Designing a minibinder for an SH3 domain-containing protein from Actinomycetes

An exposed strand surrounded by charged side chains poses an awkward chemical problem. A binder has to meet the strand's backbone hydrogen bonds, cover the small hydrophobic patches beside it, and accommodate arginines, lysines and an aspartate that are already comfortable in water. That is the site on our target, the histone acetyltransferase Rv0428c-like SH3 domain-containing protein from Actinomycetes.

Target sequence: MSFLDDIEIGTRIVARYRVTGPLPLTDAVGNLLSRDRERISVETKRGVVTIGRADIVAAKEVPAPPRRRPQ

The starting minibinder, 91 residues long: SIEEELDDVFAMVEAYDFKDGDVISMALSVPKYGIVTLSIVVKNGIATITLFLPDGTIHTVPVRLDKKDKEKNKRILKDTITALMYKYLPQ

All structures and binding outcomes here are computational predictions, and none has been measured.

In the starting model, the binder's first strand pairs with the target backbone at L25 and D27. Its first helix presents acidic side chains to target R12, K45 and R68, and binder Y16, in the loop after that helix, lies against target V14, R16, A58 and K60. Each mutant is built on and compared with the reference, meaning the best design so far. Its edits carry forward only if it becomes the new reference.

1. Together, S1->A, M12->H and F52->R likely disfavor complex formation strongly. In the reference, binder M12 on the first helix rests against target D27, binder F52 on the third strand grazes target L23, and binder S1 makes no lasting contact. The mutant cannot be placed reliably on the target. Making two hydrophobic residues polar could harm either the interface or the binder's fold.

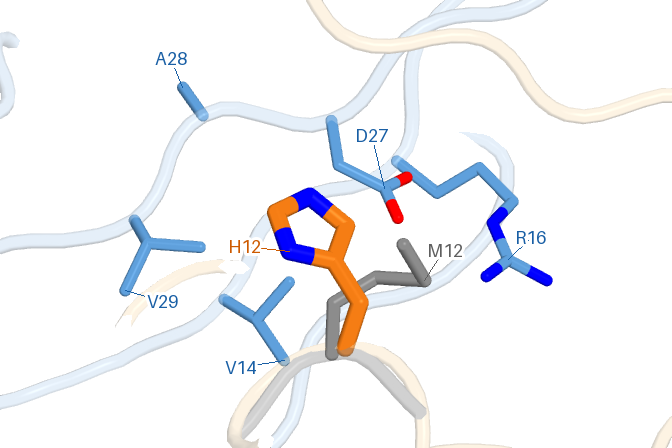
M12->H near target V14, D27 and V29, with the old side chain in gray, the new one in orange and target residues in blue. Throughout, dashed lines are the polar contacts of just the one model drawn; a bond that most other predictions lack is treated as absent in the text.

2. Binding-wise, the mutant with D7->P and Y16->H is predicted to be severely impaired. Binder D7 normally forms a salt bridge with target R68 and touches R12 and P65, while Y16 covers the patch around target V14. No dependable complex emerges. Proline tends to disrupt helices and histidine offers a smaller ring, so either edit could be responsible.

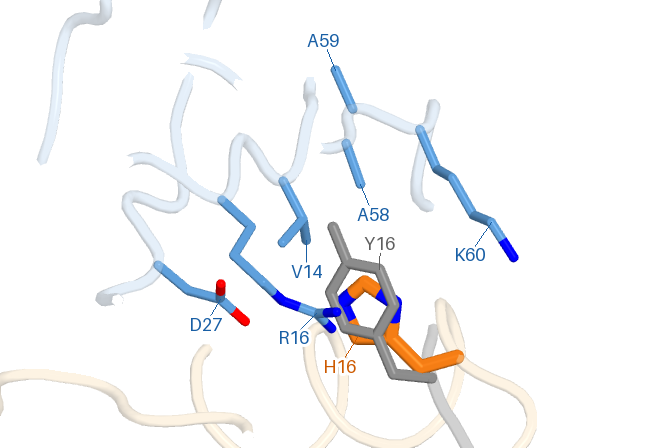
Y16->H beside target V14, R16, A58 and K60.

3. With E4->F, E5->K and I24->N, the modelled interaction with the target is greatly weakened. Binder E4 lies against target K45, E5 only brushes it, and I24 on the first strand touches target R16. The mutant's binding geometry is uncertain. Plausibly, a less acidic helix suits this basic surface poorly, or asparagine cannot replace a hydrophobic residue that favors strands.

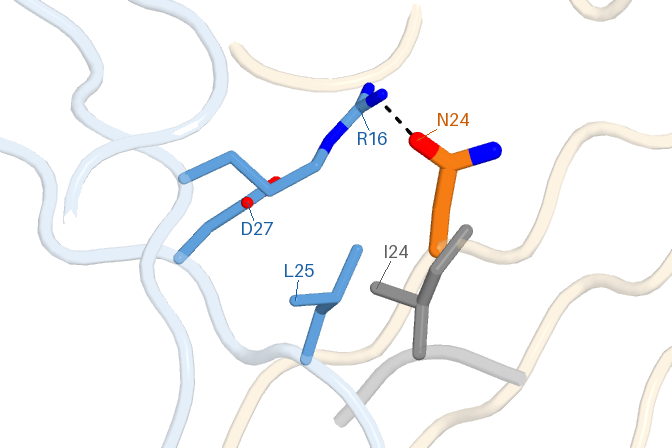
I24->N with target R16, L25 and D27.

4. V23->A likely favors complex formation, and this mutant becomes the reference. Valine on the binder's first strand touches target L23 and P24, whereas alanine keeps only P24. Target L23 now meets binder V41 in place of S25 and S39, binder M12 gains target V14, and S25 loses its side-chain hydrogen bond to the backbone of target L25. The smaller residue may let the target loop settle more comfortably, even at the cost of some contacts.

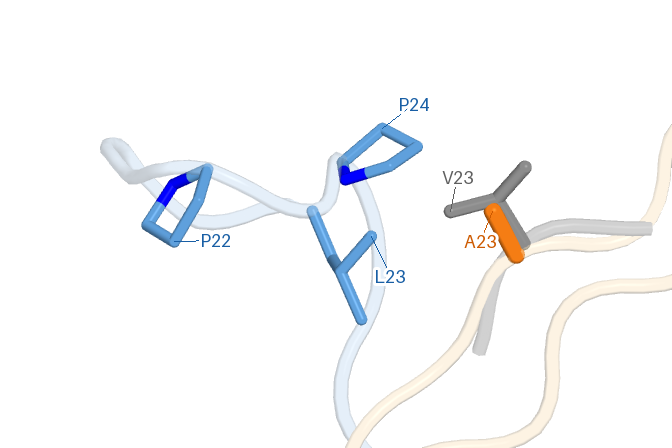
V23->A against target P22, L23 and P24.

5. For E5->Y with M12->Q, predicted binding is badly impaired. Binder E5 hardly reaches target K45, but M12 sits against target V14 and D27. There is no trustworthy model of the new contacts. As in mutant 1, a polar residue at position 12 accompanies a large loss, although again it does not come alone.

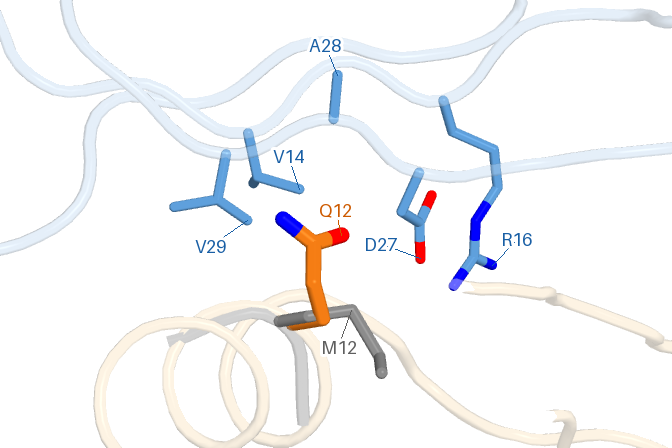
M12->Q, with the mutant laid onto the earlier design's pose, near target V14, D27 and V29.

6. In the mutant carrying Y16->W, A23->V and T57->S, the computed interaction is strengthened, and all three edits pass into the new reference. Binder W16 keeps the tyrosine's contacts with target V14, R16, A58 and K60 and adds a hydrogen bond to target D27. Restoring V23 reverses the contact shifts of mutant 4, and position 57, on the binder's fourth strand, has no stable contact before or after. Tryptophan is the most plausible contributor, since its broad ring carries an NH that can donate to aspartate, but it is not tested alone.

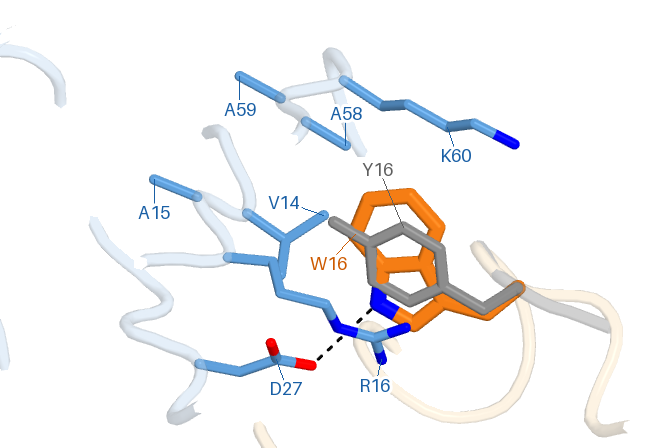
Y16->W among target V14, R16, D27, A58 and K60.

7. A15->T likely disfavors complex formation. At the end of the binder's first helix, A15 hydrogen-bonds through its backbone to target K60. Threonine presses against target V14 and K60 but loses that bond. The larger side chain may crowd this junction, and its branching near the backbone is also a poor match for a helix.

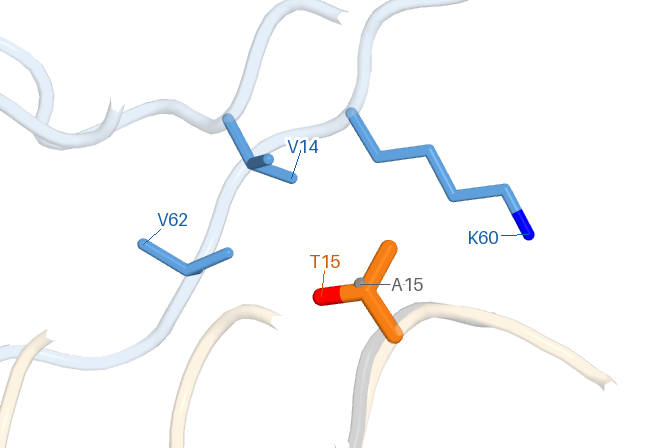
A15->T near target V14, K60 and V62.

8. Binding of the mutant with M12->Q and S39->T is expected to be greatly impaired. Binder Q12 keeps methionine's contact with target D27, adds a hydrogen bond to it and reaches target V29. On the binder's second strand, T39 touches target L23 just as serine does. The contacts alone do not explain the loss. One inference, consistent with mutants 1 and 5, is that taking a polar group out of water at position 12 costs more than a hydrogen bond repays.

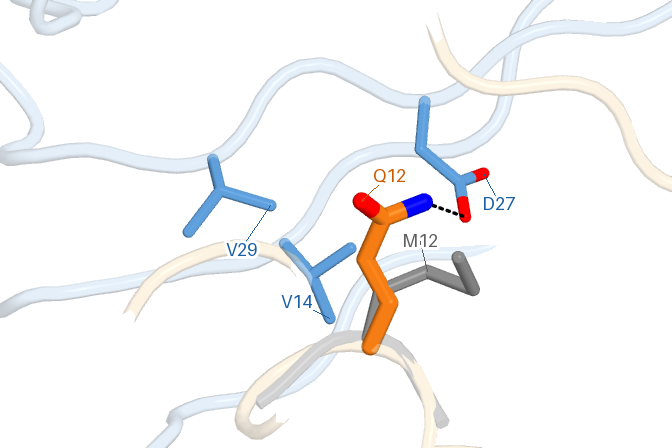
M12->Q with target V14, D27 and V29.

9. With W16->H and S25->G, the predicted interaction is much weaker. Binder H16 still touches target V14 and R16 but gives up A58, K60 and the bond to D27. Binder G25 preserves the backbone pairing, yet loses serine's contact with target L23 and its side-chain hydrogen bonds to target L25 and T26. Both edits strip away interactions, so their shares of the loss cannot be separated.

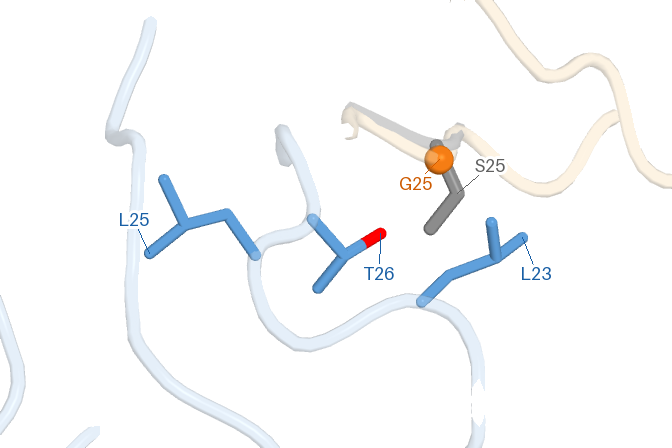
S25->G alongside target L23, L25 and T26.

10. Combining E5->Y and A15->Q likely disfavors complex formation by a wide margin. Binder Y5 loses glutamate's faint contact with target K45, and binder D8 stops resting against that lysine. Q15 keeps the backbone bond to target K60 while adding contacts with target V14, K60 and V62. Read alongside mutant 7, this suggests that extra bulk at position 15 is unwelcome even when the bond survives, though the lost charge may matter too.

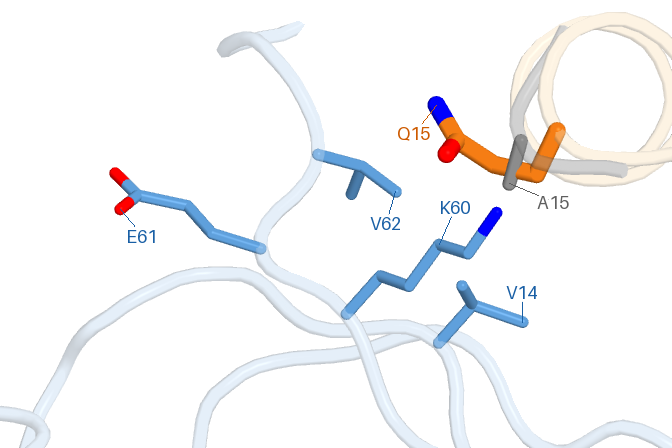
A15->Q beside target V14, K60 and V62.

11. Binding-wise, the D7->Q mutant is predicted to be impaired. Glutamine on the binder's first helix retains the backbone hydrogen bond to target R12 and the contact with target P65. Being neutral, it cannot keep the salt bridge to target R68, and binder E3 loses its own bridge to that arginine. The charge on D7 probably helps hold R68 against the helix.

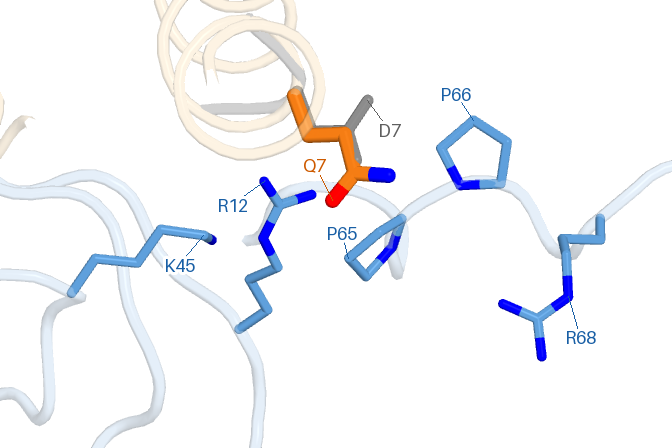
D7->Q with target R12, P65 and R68.

12. In the E3->A mutant, the modelled interaction is essentially preserved, and the reference stays as it is. Binder E3 gives up its salt bridge to target R68, and alanine makes a backbone hydrogen bond to the same residue. Two acids can share an arginine without being equally useful: the one at position 3 appears dispensable while D7 remains.

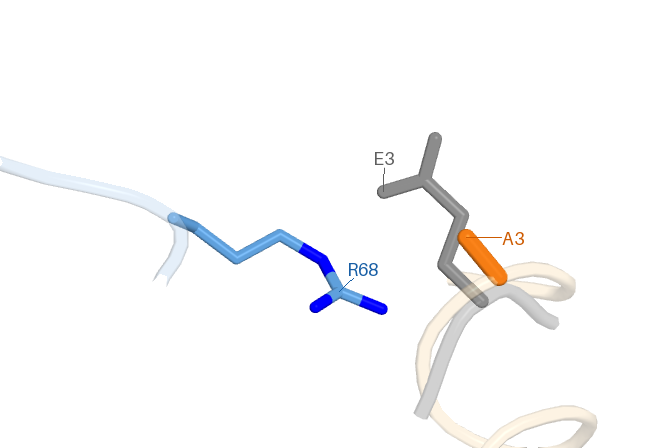
E3->A next to target R68.

13. D8->S together with I24->L likely disfavors complex formation heavily. From the first helix, binder D8 forms salt bridges with target R12 and K45, whereas serine keeps only the contact with target V29. Binder L24 merely skims target R16, L25 and D27, where isoleucine sits against R16. The lost charge pairs are an appealing explanation, but looser packing along the strand may contribute.

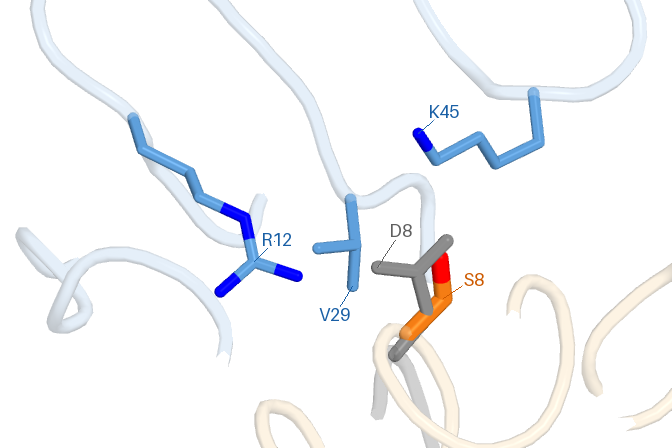
D8->S among target R12, V29 and K45.

14. For S29->A, predicted binding is about unchanged, and the edit is not kept. Both residues lie against target R46 from the binder's first strand. The serine hydroxyl therefore seems to add little here.

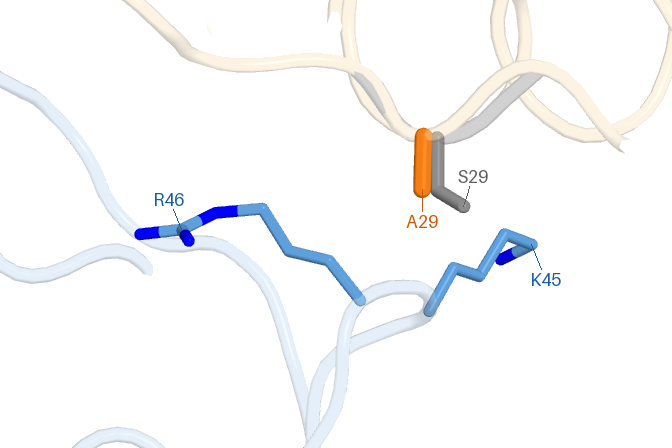
S29->A near target K45 and R46.

15. With W16->Y and S29->N, the computed interaction is sharply weakened. Binder Y16 covers the same target residues as tryptophan but lacks the hydrogen bond to target D27. Binder N29 stays against target R46 and gains a bond to the backbone of target K45. The result fits a preference for tryptophan, although asparagine may carry a cost of its own where serine and alanine both fit.

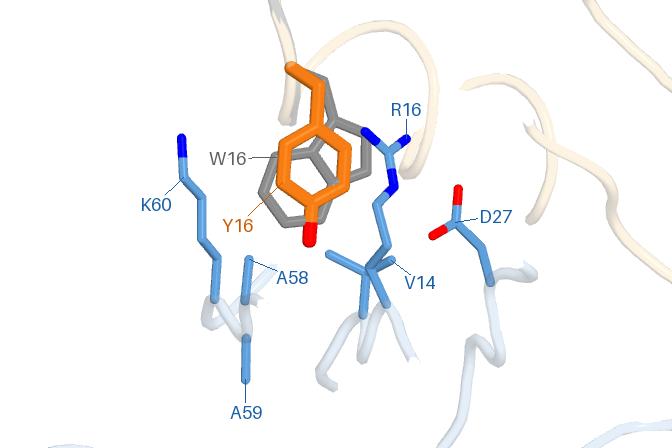
W16->Y with target V14, R16, D27, A58 and K60.

16. S25->T likely disfavors complex formation. Threonine on the binder's pairing strand keeps all of serine's hydrogen bonds and adds packing against target T26, while binder S39 loses touch with target L23. These small changes do not clearly explain the outcome. Perhaps the extra methyl group disturbs a close fit between the strands.

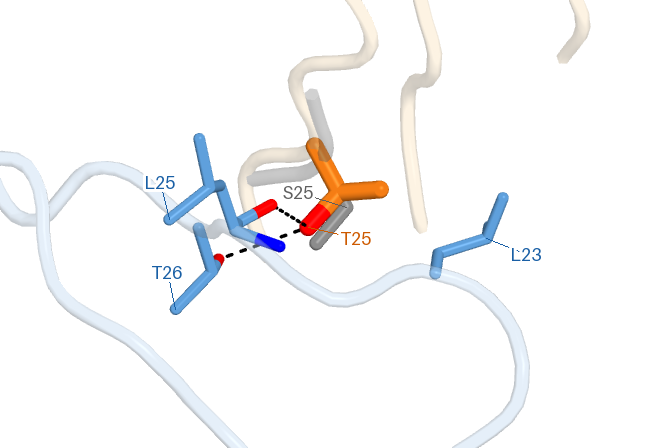
S25->T against target L23, L25 and T26.

17. Binding of the I24->V mutant is expected to be roughly unchanged, so the reference keeps isoleucine. Valine holds the contact with target R16 and also touches target L25. Elsewhere, binder E3 loses its salt bridge to target R68, which mutant 12 suggests is affordable. Valine and isoleucine are both hydrophobic and branched at the beta carbon, which may be what this strand position needs.

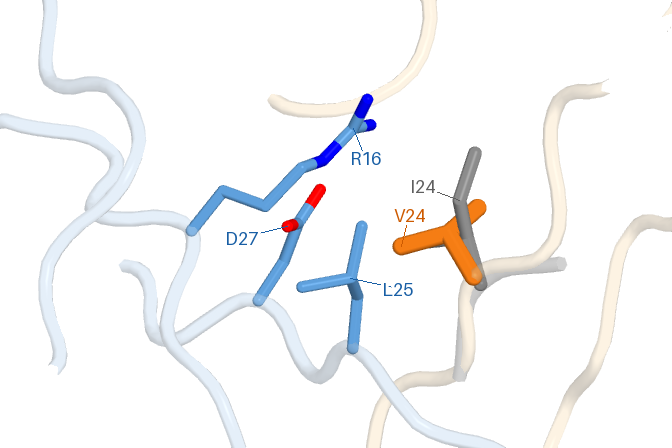
I24->V beside target R16, L25 and D27.

18. In the mutant with E4->H and V23->A, the predicted interaction is strengthened, and both edits are kept. Binder H4 rests against target K45 as glutamate does. A23 again touches only target P24, target L23 again trades binder S25 and S39 for V41, and S25 loses its side-chain bond to target L25. Binder E3 also gains packing against target R68. Since V23->A helps alone in mutant 4, it probably helps here, while the effect of histidine remains unresolved.

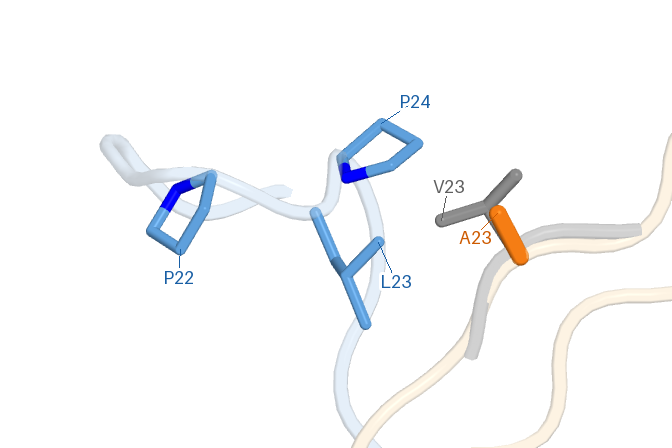
V23->A with target P22, L23 and P24.

Mutant 18 is the best design of the series, with a confidently modelled interface and far better predicted binding than the start. It differs from the start by E4->H, Y16->W, V23->A and T57->S.

Final sequence: SIEHELDDVFAMVEAWDFKDGDAISMALSVPKYGIVTLSIVVKNGIATITLFLPDGSIHTVPVRLDKKDKEKNKRILKDTITALMYKYLPQ

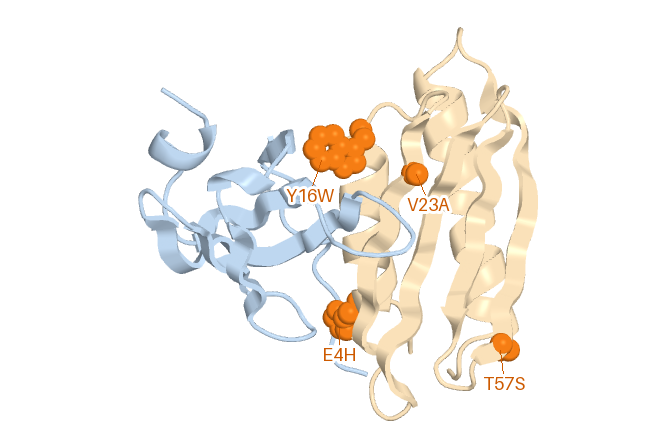
The whole final complex, with the target in pale blue, the binder in pale orange and the side chains that differ from the start as orange spheres.

What does this target want from a binder? Along the pairing strand, the predictions favor serine at binder position 25, facing target L25 through D27, and alanine over valine at 23, beside target P24. Isoleucine or valine suits position 24, and serine or alanine suits 29. At binder position 16 they lean toward tryptophan, which spans target V14, R16, A58 and K60 while bonding to D27.

On the helix, the predictions favor aspartate at 7 for target R68 and a small alanine at 15 beside target K60. Aspartate at 8 for target R12 and K45, and hydrophobic methionine at 12, also look important, although that evidence comes from combined edits. The charge at binder position 3 appears optional. The changes to avoid, by these predictions, are neutralizing the two aspartates, making position 12 polar, shrinking the ring at 16, and adding bulk at 15 or 25, even when the new side chain makes more contacts.